A binder for this site on a bacterial YegP family protein faced a mixed chemical problem. The surface was built mostly of strands, with charged and small polar side chains lying among a few hydrophobic ones, and covering polar groups is costly unless something replaces the water they lose.

The target sequence was: MSAYFKLFKASNGQYFFTLHSSGNHETVLNASETYHTKQGAQNGIDSVKSNAPAASNYTKQTDASGQYRFRLQAQNNKAIGVSEAYTTAQNRDNGITWVMNNAPGATTVDHT

The starting nanobody was: EVQLVESGGGLVQAGGSLRLSCVASGITRDLNFMAWYRQPPGNERDWVATIEFDRLKYADSVKGRFTVSRDNAKNTLYLQMNSLEPEDTATYYCWDLVTDIWGQGTLVTVSS

Predicted structure:
């Protein structure tokens, strides 16, 4: 397993998810929002998996003053995931490639 | 339509304090990925502070003096600025990482 989603229940009772590398468990992508239901968060995970393979679904941070990020978007430019901050543009670009290759096959670990 | 409006800027003596507000309209999710940037006169936009879900991050130049917070019920992001120095003079912008929308900015002038 090279990647997994983590499904959480936050302290406010809402749900969210993160995408992790299996090797070092680092967070690569965060859900763009929290969800009122567990099924909503699962639908968000499914949307990430289906949209991740297409490079055209990624946008880069417009102001990179030491903080490089990307977003993954669904149809109609709705953001579904927001990356962690990277210190270089190259590492941010490597993160995009990693999500493209690894998110579609990732499993979900339910921490709720 | 998503819109961010900053307020609370003004003229303040060195050593003083200001609290900036950023009201987000058109956003129905919690404000989990938001940032403050500033643009000193004649300079590039610099990162100030970020909220990432439950994590708060600050530029070294403002640590201990500035505090970022939010009130999701009011859709408002705050920046409390204490112990202001003339070098803090800038236009301050809020930024929503999810939509990549910026506010119009609010000018802070710190006189010596």
């Amino acid at each position: 397993m090279s990647a997994y989603f983590k499904l959480f229940k936050a302290s406010n009772g809402q749900y969210f998810f993160t995408l992790h590398s299996s090797g070092n468990h680092e967070t690569v992508l965060n859900a763009s929002e929290t969800y009122h239901t567990k099924q909503g968060a699962q639908n968000g995970i499914d949307s990430v998996k289906s949209n991740a393979p297409a490079a055209s679904n990624y946008t880069k941070q417009t102001d990179a003053s030491g903080q490089y990020r990307f977003r993954l978007q669904a149809q109609n430019n709705k953001a579904i995931g927001v990356s962690e901050a990277y210190t270089t543009a190259q590492n941010r670009d490597n993160g995009i490639t990693w999500v493209m290759n690894n998110a579609p096959g990732a499993t979900t670990v339910d921490h709720t | 339509e998503v819109q961010l409006v900053e307020s609370g800027g003004g003229l303040v003596q060195a050593g003083g304090s200001l609290r900036l507000s950023c009201v987000a309209s058109g956003i129905t999710r919690d404000l989990n990925f938001m940032a403050w940037y500033r643009q000193p006169p004649g300079n590039e936009r610099d990162w100030v502070a970020t909220i990432e879900f439950d994590r708060l991050k600050y530029a070294d130049s403002v640590k201990g003096r500035f505090t970022v917070s939010r009130d999701n019920a009011k859709n408002t992001l705050y920046l409390q600025m204490n112990s202001l120095e003339p070098e803090d003079t800038a236009t301050y912008y809020c930024w929503d990482l999810v939509t990549d929308i910026w506010g119009q900015g609010t000018l802070v002038t710190v006189s010596s």

All structures and outcomes here were computed from models of the interface, and none was measured. Each step was compared with the baseline, the best design up to that point. Residues were numbered sequentially along each chain, without an antibody scheme.

## Step 1: Positions 57 and 97

Changing the binder's Lys57 to His in CDR2 and Leu97 to Asp in CDR3 was predicted to weaken binding greatly. Lys57 had sat near the like charge of target Arg69, and Leu97 had rested against that same arginine. Easing repulsion and offering an acid was plausible chemistry, but the variant could not be placed reliably, and neither substitution could be singled out.

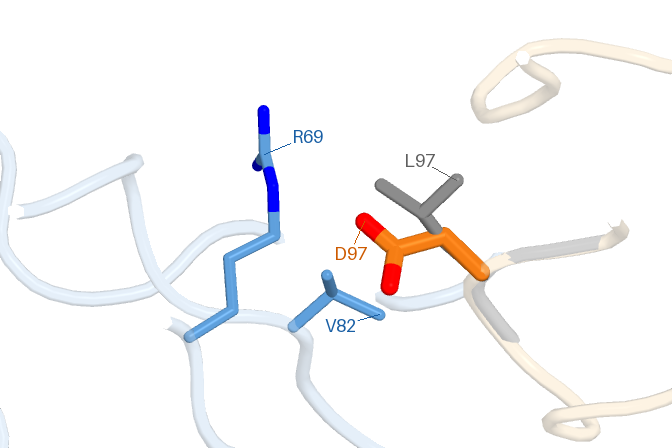
Leu97 to Asp, overlaid on the baseline pose near target Arg69 and Val82, with the old side chain gray, the new one orange and target residues blue. The close-ups each come from a single predicted structure, whose polar contacts are dashed; the text counts only contacts that most of the models share.

## Step 2: Positions 95 and 98

Trp95 to Leu with Val98 to Ile, both in CDR3, scored below the baseline. Ile98 kept the contact with target Ser32 and added Val82, but the smaller Leu95 only grazed target Gln61, where tryptophan had packed. Binder Arg29 also lost its contact with target Glu33.

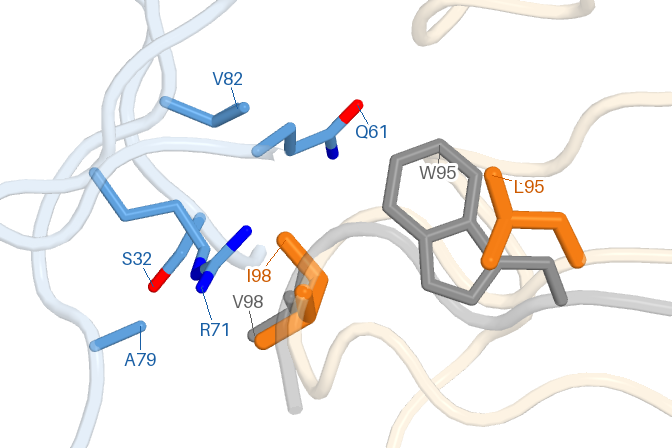
Trp95 to Leu and Val98 to Ile, with target Ser32, Gln61 and Val82.

## Step 3: Positions 33 and 98

With Phe33 to Asn in CDR1 and Val98 to Tyr, the design came out far behind in the prediction. Both original residues had touched target Ser32, and Phe33 also covered Asn30. No dependable pose emerged, perhaps because shrinking one side chain and enlarging the other spoiled their shared fit.

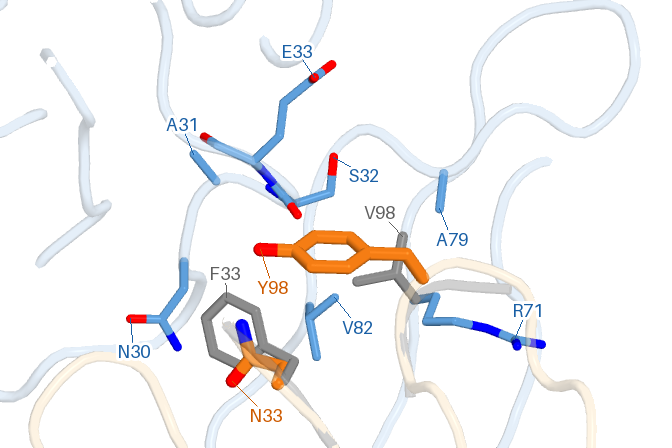
Phe33 to Asn and Val98 to Tyr, overlaid on the baseline pose near target Asn30, Ser32 and Val82.

## Step 4: Positions 52 and 53

Glu52 to Arg and Phe53 to Arg, in CDR2, gave a variant predicted to bind much worse. Glu52 had formed a salt bridge with target Arg69, while Phe53 lay against target Ala10, Phe16 and Thr34. The new arrangement was uncertain, but positive charges seemed ill suited to either neighbourhood.

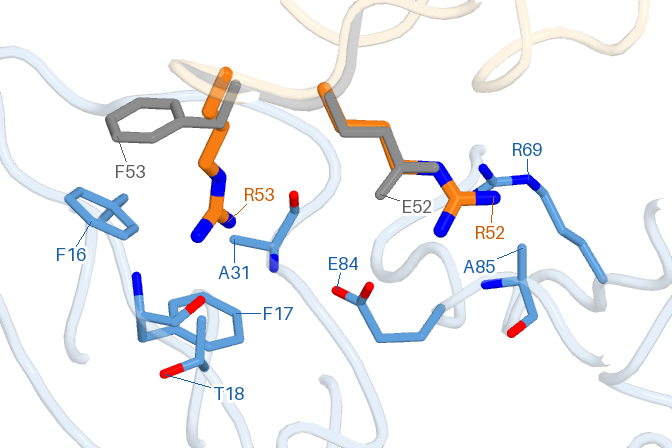
Glu52 to Arg and Phe53 to Arg, overlaid on the baseline pose near target Phe16, Arg69 and Glu84.

## Step 5: Position 97

Leu97 to Arg, on its own, scored far below the baseline. The model found no convincing placement. A neutral side chain lying against target Arg69 had become a like charge, so repulsion was a likely cause.

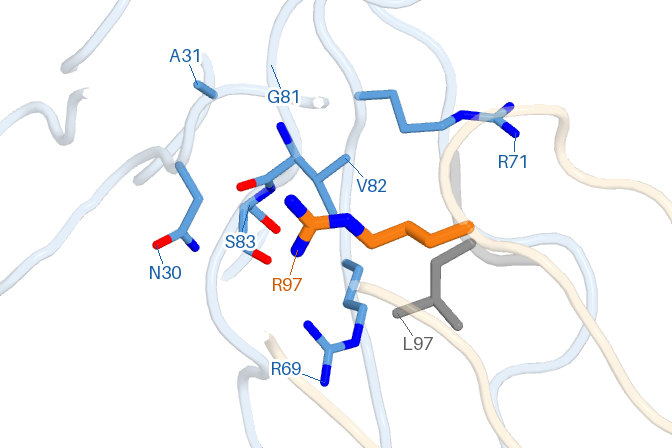
Leu97 to Arg, overlaid on the baseline pose near target Arg69, Arg71 and Val82.

## Step 6: Positions 52 and 97

The modelled interface deteriorated sharply with Glu52 to Lys and Leu97 to Gln. Target Arg69 was deprived of both its acidic partner and its hydrophobic neighbour, which may explain why no trustworthy pose remained.

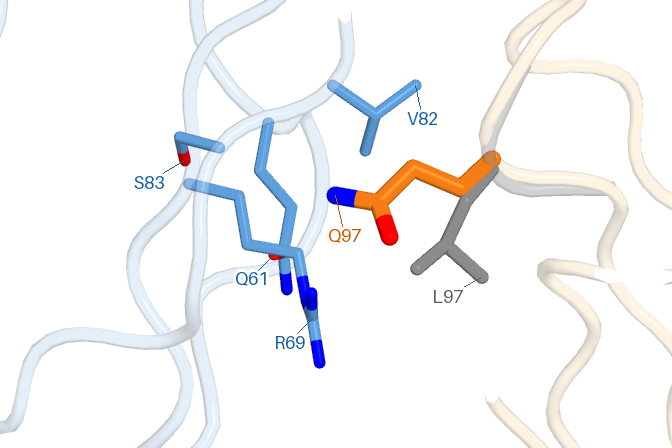
Leu97 to Gln, overlaid on the baseline pose near target Gln61, Arg69 and Val82.

## Step 7: Positions 53 and 98

Phe53 to Arg with Val98 to Ile was predicted to weaken binding severely. Even with Glu52 intact, the binder's position was unresolved. Losing the ring beside target Phe16 was a reasonable suspect, although Ile98 was never tested alone.

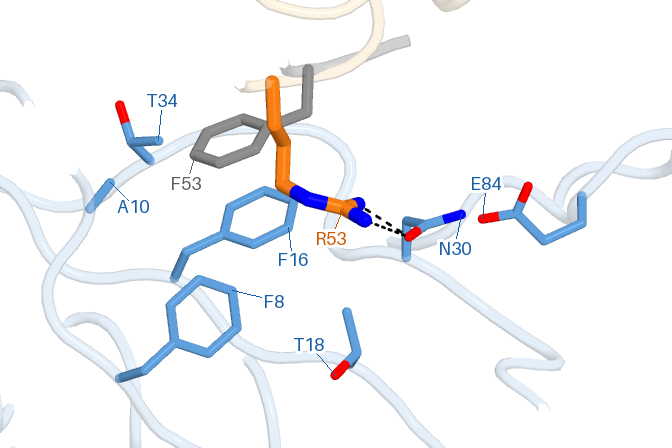
Phe53 to Arg, with target Ala10, Phe16 and Thr34.

## Step 8: Positions 32 and 100

Asn32 to Tyr in CDR1 and Asp100 to Pro in CDR3 came out ahead in the prediction, and both entered the baseline. Asn32 had hardly reached target Thr34, whereas the longer tyrosine leaned on it and hydrogen-bonded to target Asn12. Pro100 stayed against target Arg71 without the aspartate's salt bridge, and binder Trp95 gained a hydrogen bond to target Gln61. Together, the gains apparently outweighed the lost charge pair.

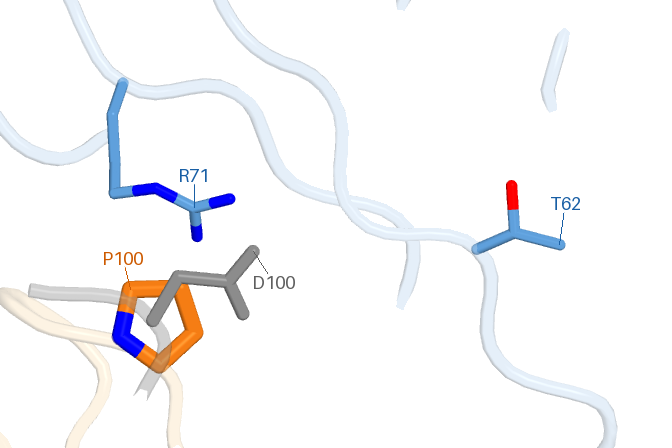
Asp100 to Pro, with target Thr62 and Arg71.

## Step 9: Position 52

Glu52 to Val scored below the new baseline. Valine removed an acid from the vicinity of target Glu84, but gave up the Arg69 salt bridge and only brushed Arg69 and Asn30. Binder Phe33 also came off target Asn30. The bridge seemed worth more than the repulsion cost.

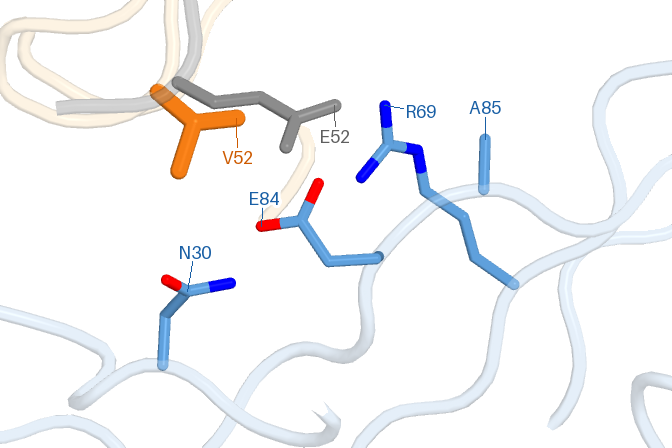
Glu52 to Val, with target Asn30, Arg69 and Glu84.

## Step 10: Positions 33 and 100

Phe33 to Tyr, with the reversal of Pro100 to Asp, was predicted to bind much worse. Tyr33 added a hydrogen bond to the backbone of target Ala31, and Asp100 recovered its salt bridge with target Arg71. However, binder Tyr37 and Trp95 lost their hydrogen bonds to target Gln61. This exchange did not readily explain so large a drop.

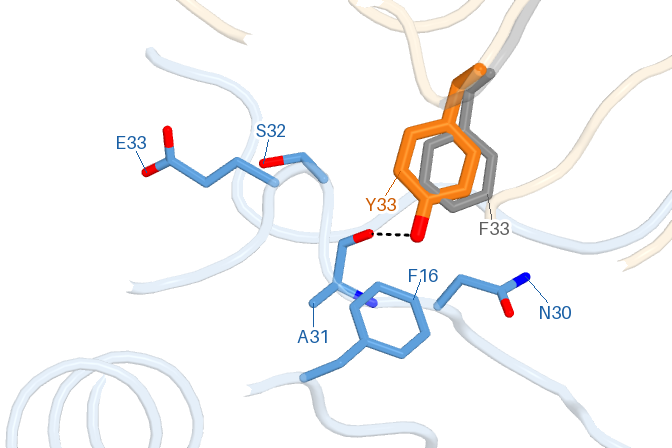
Phe33 to Tyr, with target Phe16, Asn30, Ala31 and Ser32.

## Step 11: Position 52

Glu52 to Trp left the design far behind in the prediction. Like valine, tryptophan could not form a salt bridge with target Arg69, but this time no reliable pose was found, suggesting that bulk carried a further penalty.

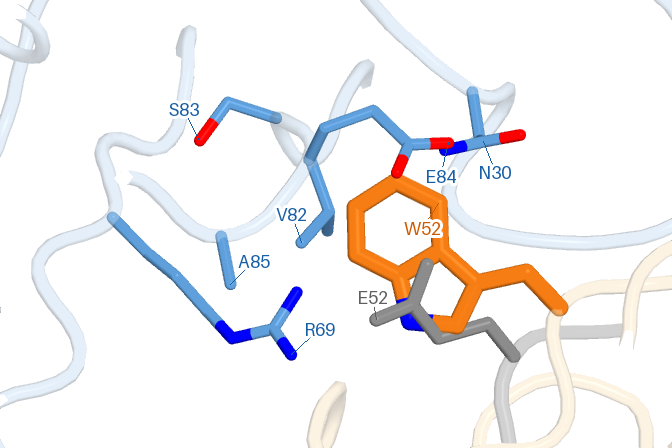
Glu52 to Trp, with target Asn30, Arg69 and Glu84.

## Step 12: Positions 29 and 30

In CDR1, Arg29 to Ile and Asp30 to Tyr scored far below the baseline. Arg29 had lain against target Glu33, and Asp30 had just skimmed target Asn12. Two charged residues became more hydrophobic, but the complex was too uncertain to show what mattered.

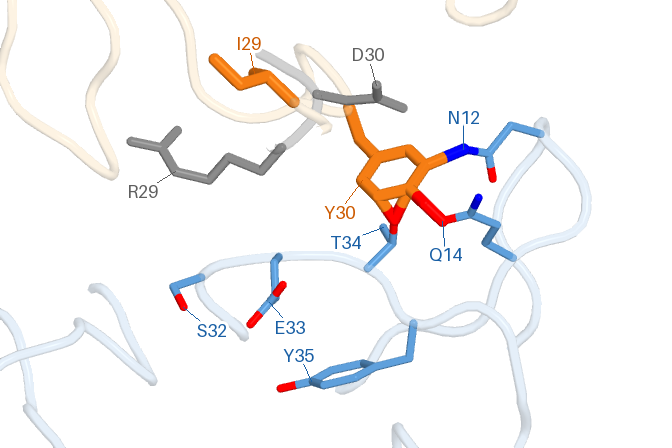
Arg29 to Ile and Asp30 to Tyr, with target Asn12 and Glu33.

## Step 13: Positions 33 and 53

With Phe33 to Leu and Phe53 to Tyr, the modelled interface improved, and both substitutions were kept. Leu33 held on to target Asn30 and Ser32 while trading Phe16 for Val82. Tyr53 stayed on target Phe16, left Phe8 and Ala10 for Asn30, and hydrogen-bonded to the Ala31 backbone. Binder Tyr32 also switched its hydrogen bonding from the side chain of target Asn12 to that residue's backbone and to Ser11.

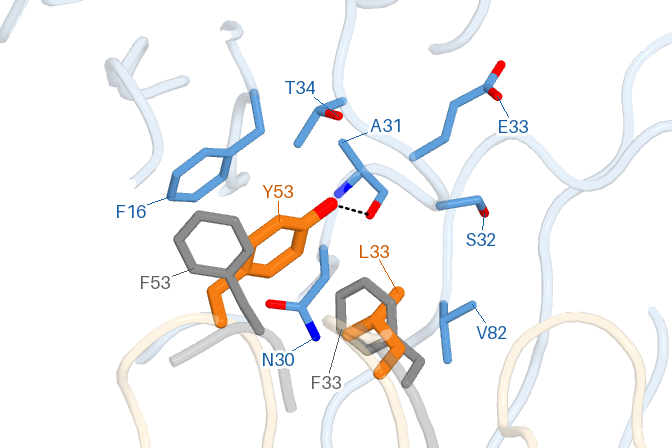
Phe33 to Leu and Phe53 to Tyr, with target Phe16, Asn30, Ala31 and Val82.

## Step 14: Positions 32 and 50

Tyr32 to Trp, alongside Thr50 to Tyr in CDR2, was predicted to weaken binding greatly. Tyr50 settled against target Gln67 and Ala85, where threonine had made little contact. Trp32, though, met only target Ala10, losing the hydrogen bonds to Ser11 and Asn12, plausibly for want of a hydroxyl. Binder Leu33 also left target Val82, and a backbone hydrogen bond between binder Trp47 and target Ser65 disappeared.

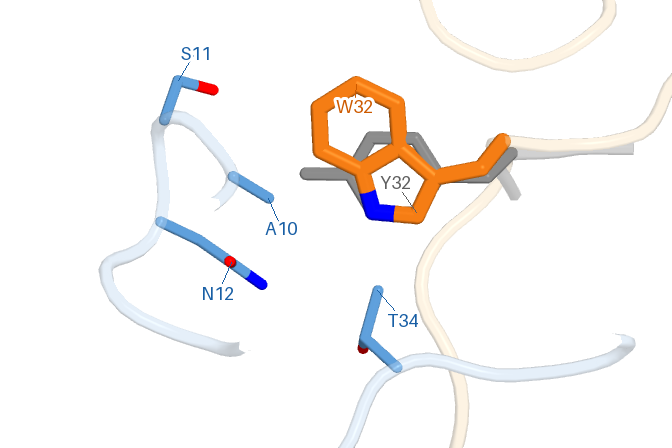
Tyr32 to Trp, with target Ala10, Ser11, Asn12 and Thr34.

## Step 15: Positions 53 and 97

Tyr53 to Phe with Leu97 to Met came out behind in the prediction. Met97 kept target Arg69 and added Val82, and the binder's Val98 backbone gained a hydrogen bond to target Arg71. Against that, Phe53 could not bond to target Ala31, and binder Tyr32 returned to its earlier bonding pattern.

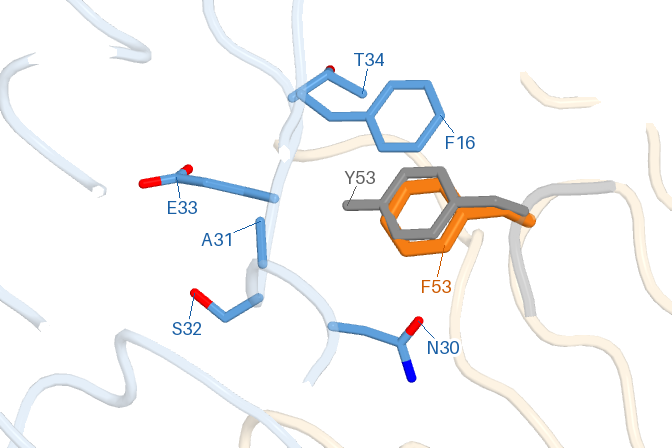
Tyr53 to Phe, with target Phe16, Asn30 and Ala31.

## Step 16: Position 95

Trp95 to Gln was predicted to strengthen binding and joined the baseline. Packing against target Gln61 gave way to a hydrogen bond with target Asp63, while the binder's framework Tyr37 gained contact with target Gln67. An amide seemed to suit this polar patch, offering a donor that the earlier leucine lacked.

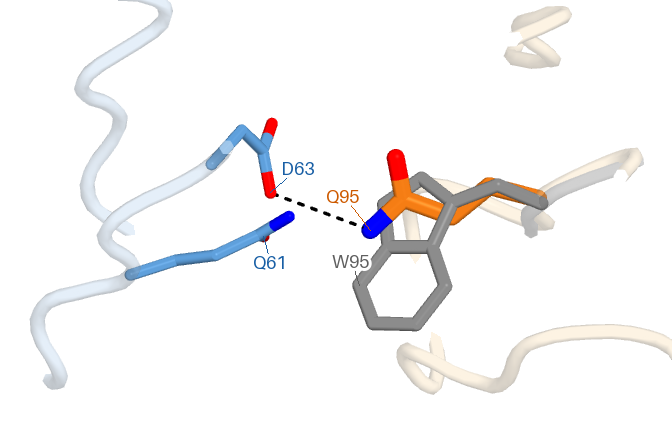
Trp95 to Gln, with target Gln61 and Asp63.

## Step 17: Position 53

Tyr53 to Phe, now alone, scored far below the baseline. The ring still lay against target Phe16, Asn30 and Ala31, and even added Thr34, but the hydrogen bonds to the Ala31 and Glu33 backbone vanished. Binder Tyr32 again exchanged its bonds to target Ser11 and the Asn12 backbone for one to the Asn12 side chain. Only a hydroxyl had been removed, so it probably both anchored CDR2 and helped position CDR1.

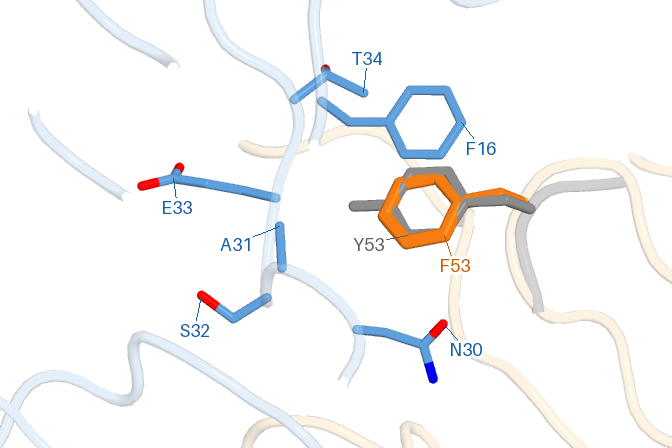
Tyr53 to Phe, with target Phe16, Ala31, Glu33 and Thr34.

## What the predictions favored

The best design came from step 16 and was predicted to bind far better than the start, with a confidently modelled interface. It carried Asn32 to Tyr, Phe33 to Leu, Phe53 to Tyr, Trp95 to Gln and Asp100 to Pro.

Its sequence was: EVQLVESGGGLVQAGGSLRLSCVASGITRDLYLMAWYRQPPGNERDWVATIEYDRLKYADSVKGRFTVSRDNAKNTLYLQMNSLEPEDTATYYCQDLVTPIWGQGTLVTVSS

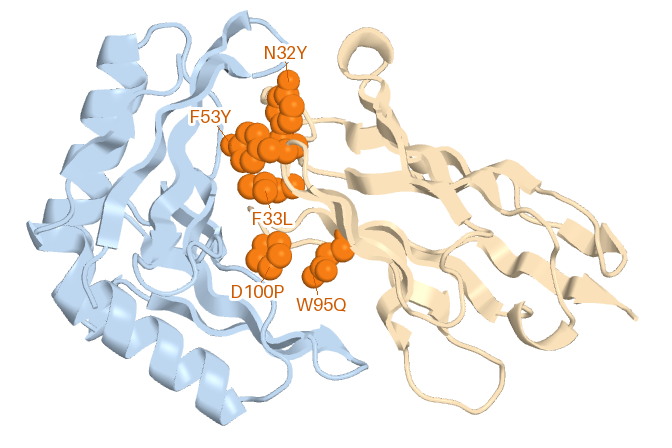
The final complex, with the target pale blue, the binder pale orange and the substituted side chains as orange spheres.

The predictions favored side chains that both packed and hydrogen-bonded. The clearest case was binder Tyr53, with its ring on target Phe16 and its hydroxyl on the target backbone. Binder Tyr32 appeared to play a similar part at the target's Ser11 and Asn12 loop.

Around target Arg69, they favored an acid at binder position 52 and leucine at 97, and near target Asp63, a glutamine at 95. Compact nonpolar residues at 33, 98 and 100 supplied further packing, though none was tested alone, and the framework's Tyr37 and Trp47 covered target Gln67.

The predictions argued against positive charge facing target Arg69, a bulky ring at binder position 52, and loss of the hydroxyl at 53. They gave no dependable reward for an extra contact when hydrogen bonds elsewhere were lost along the way.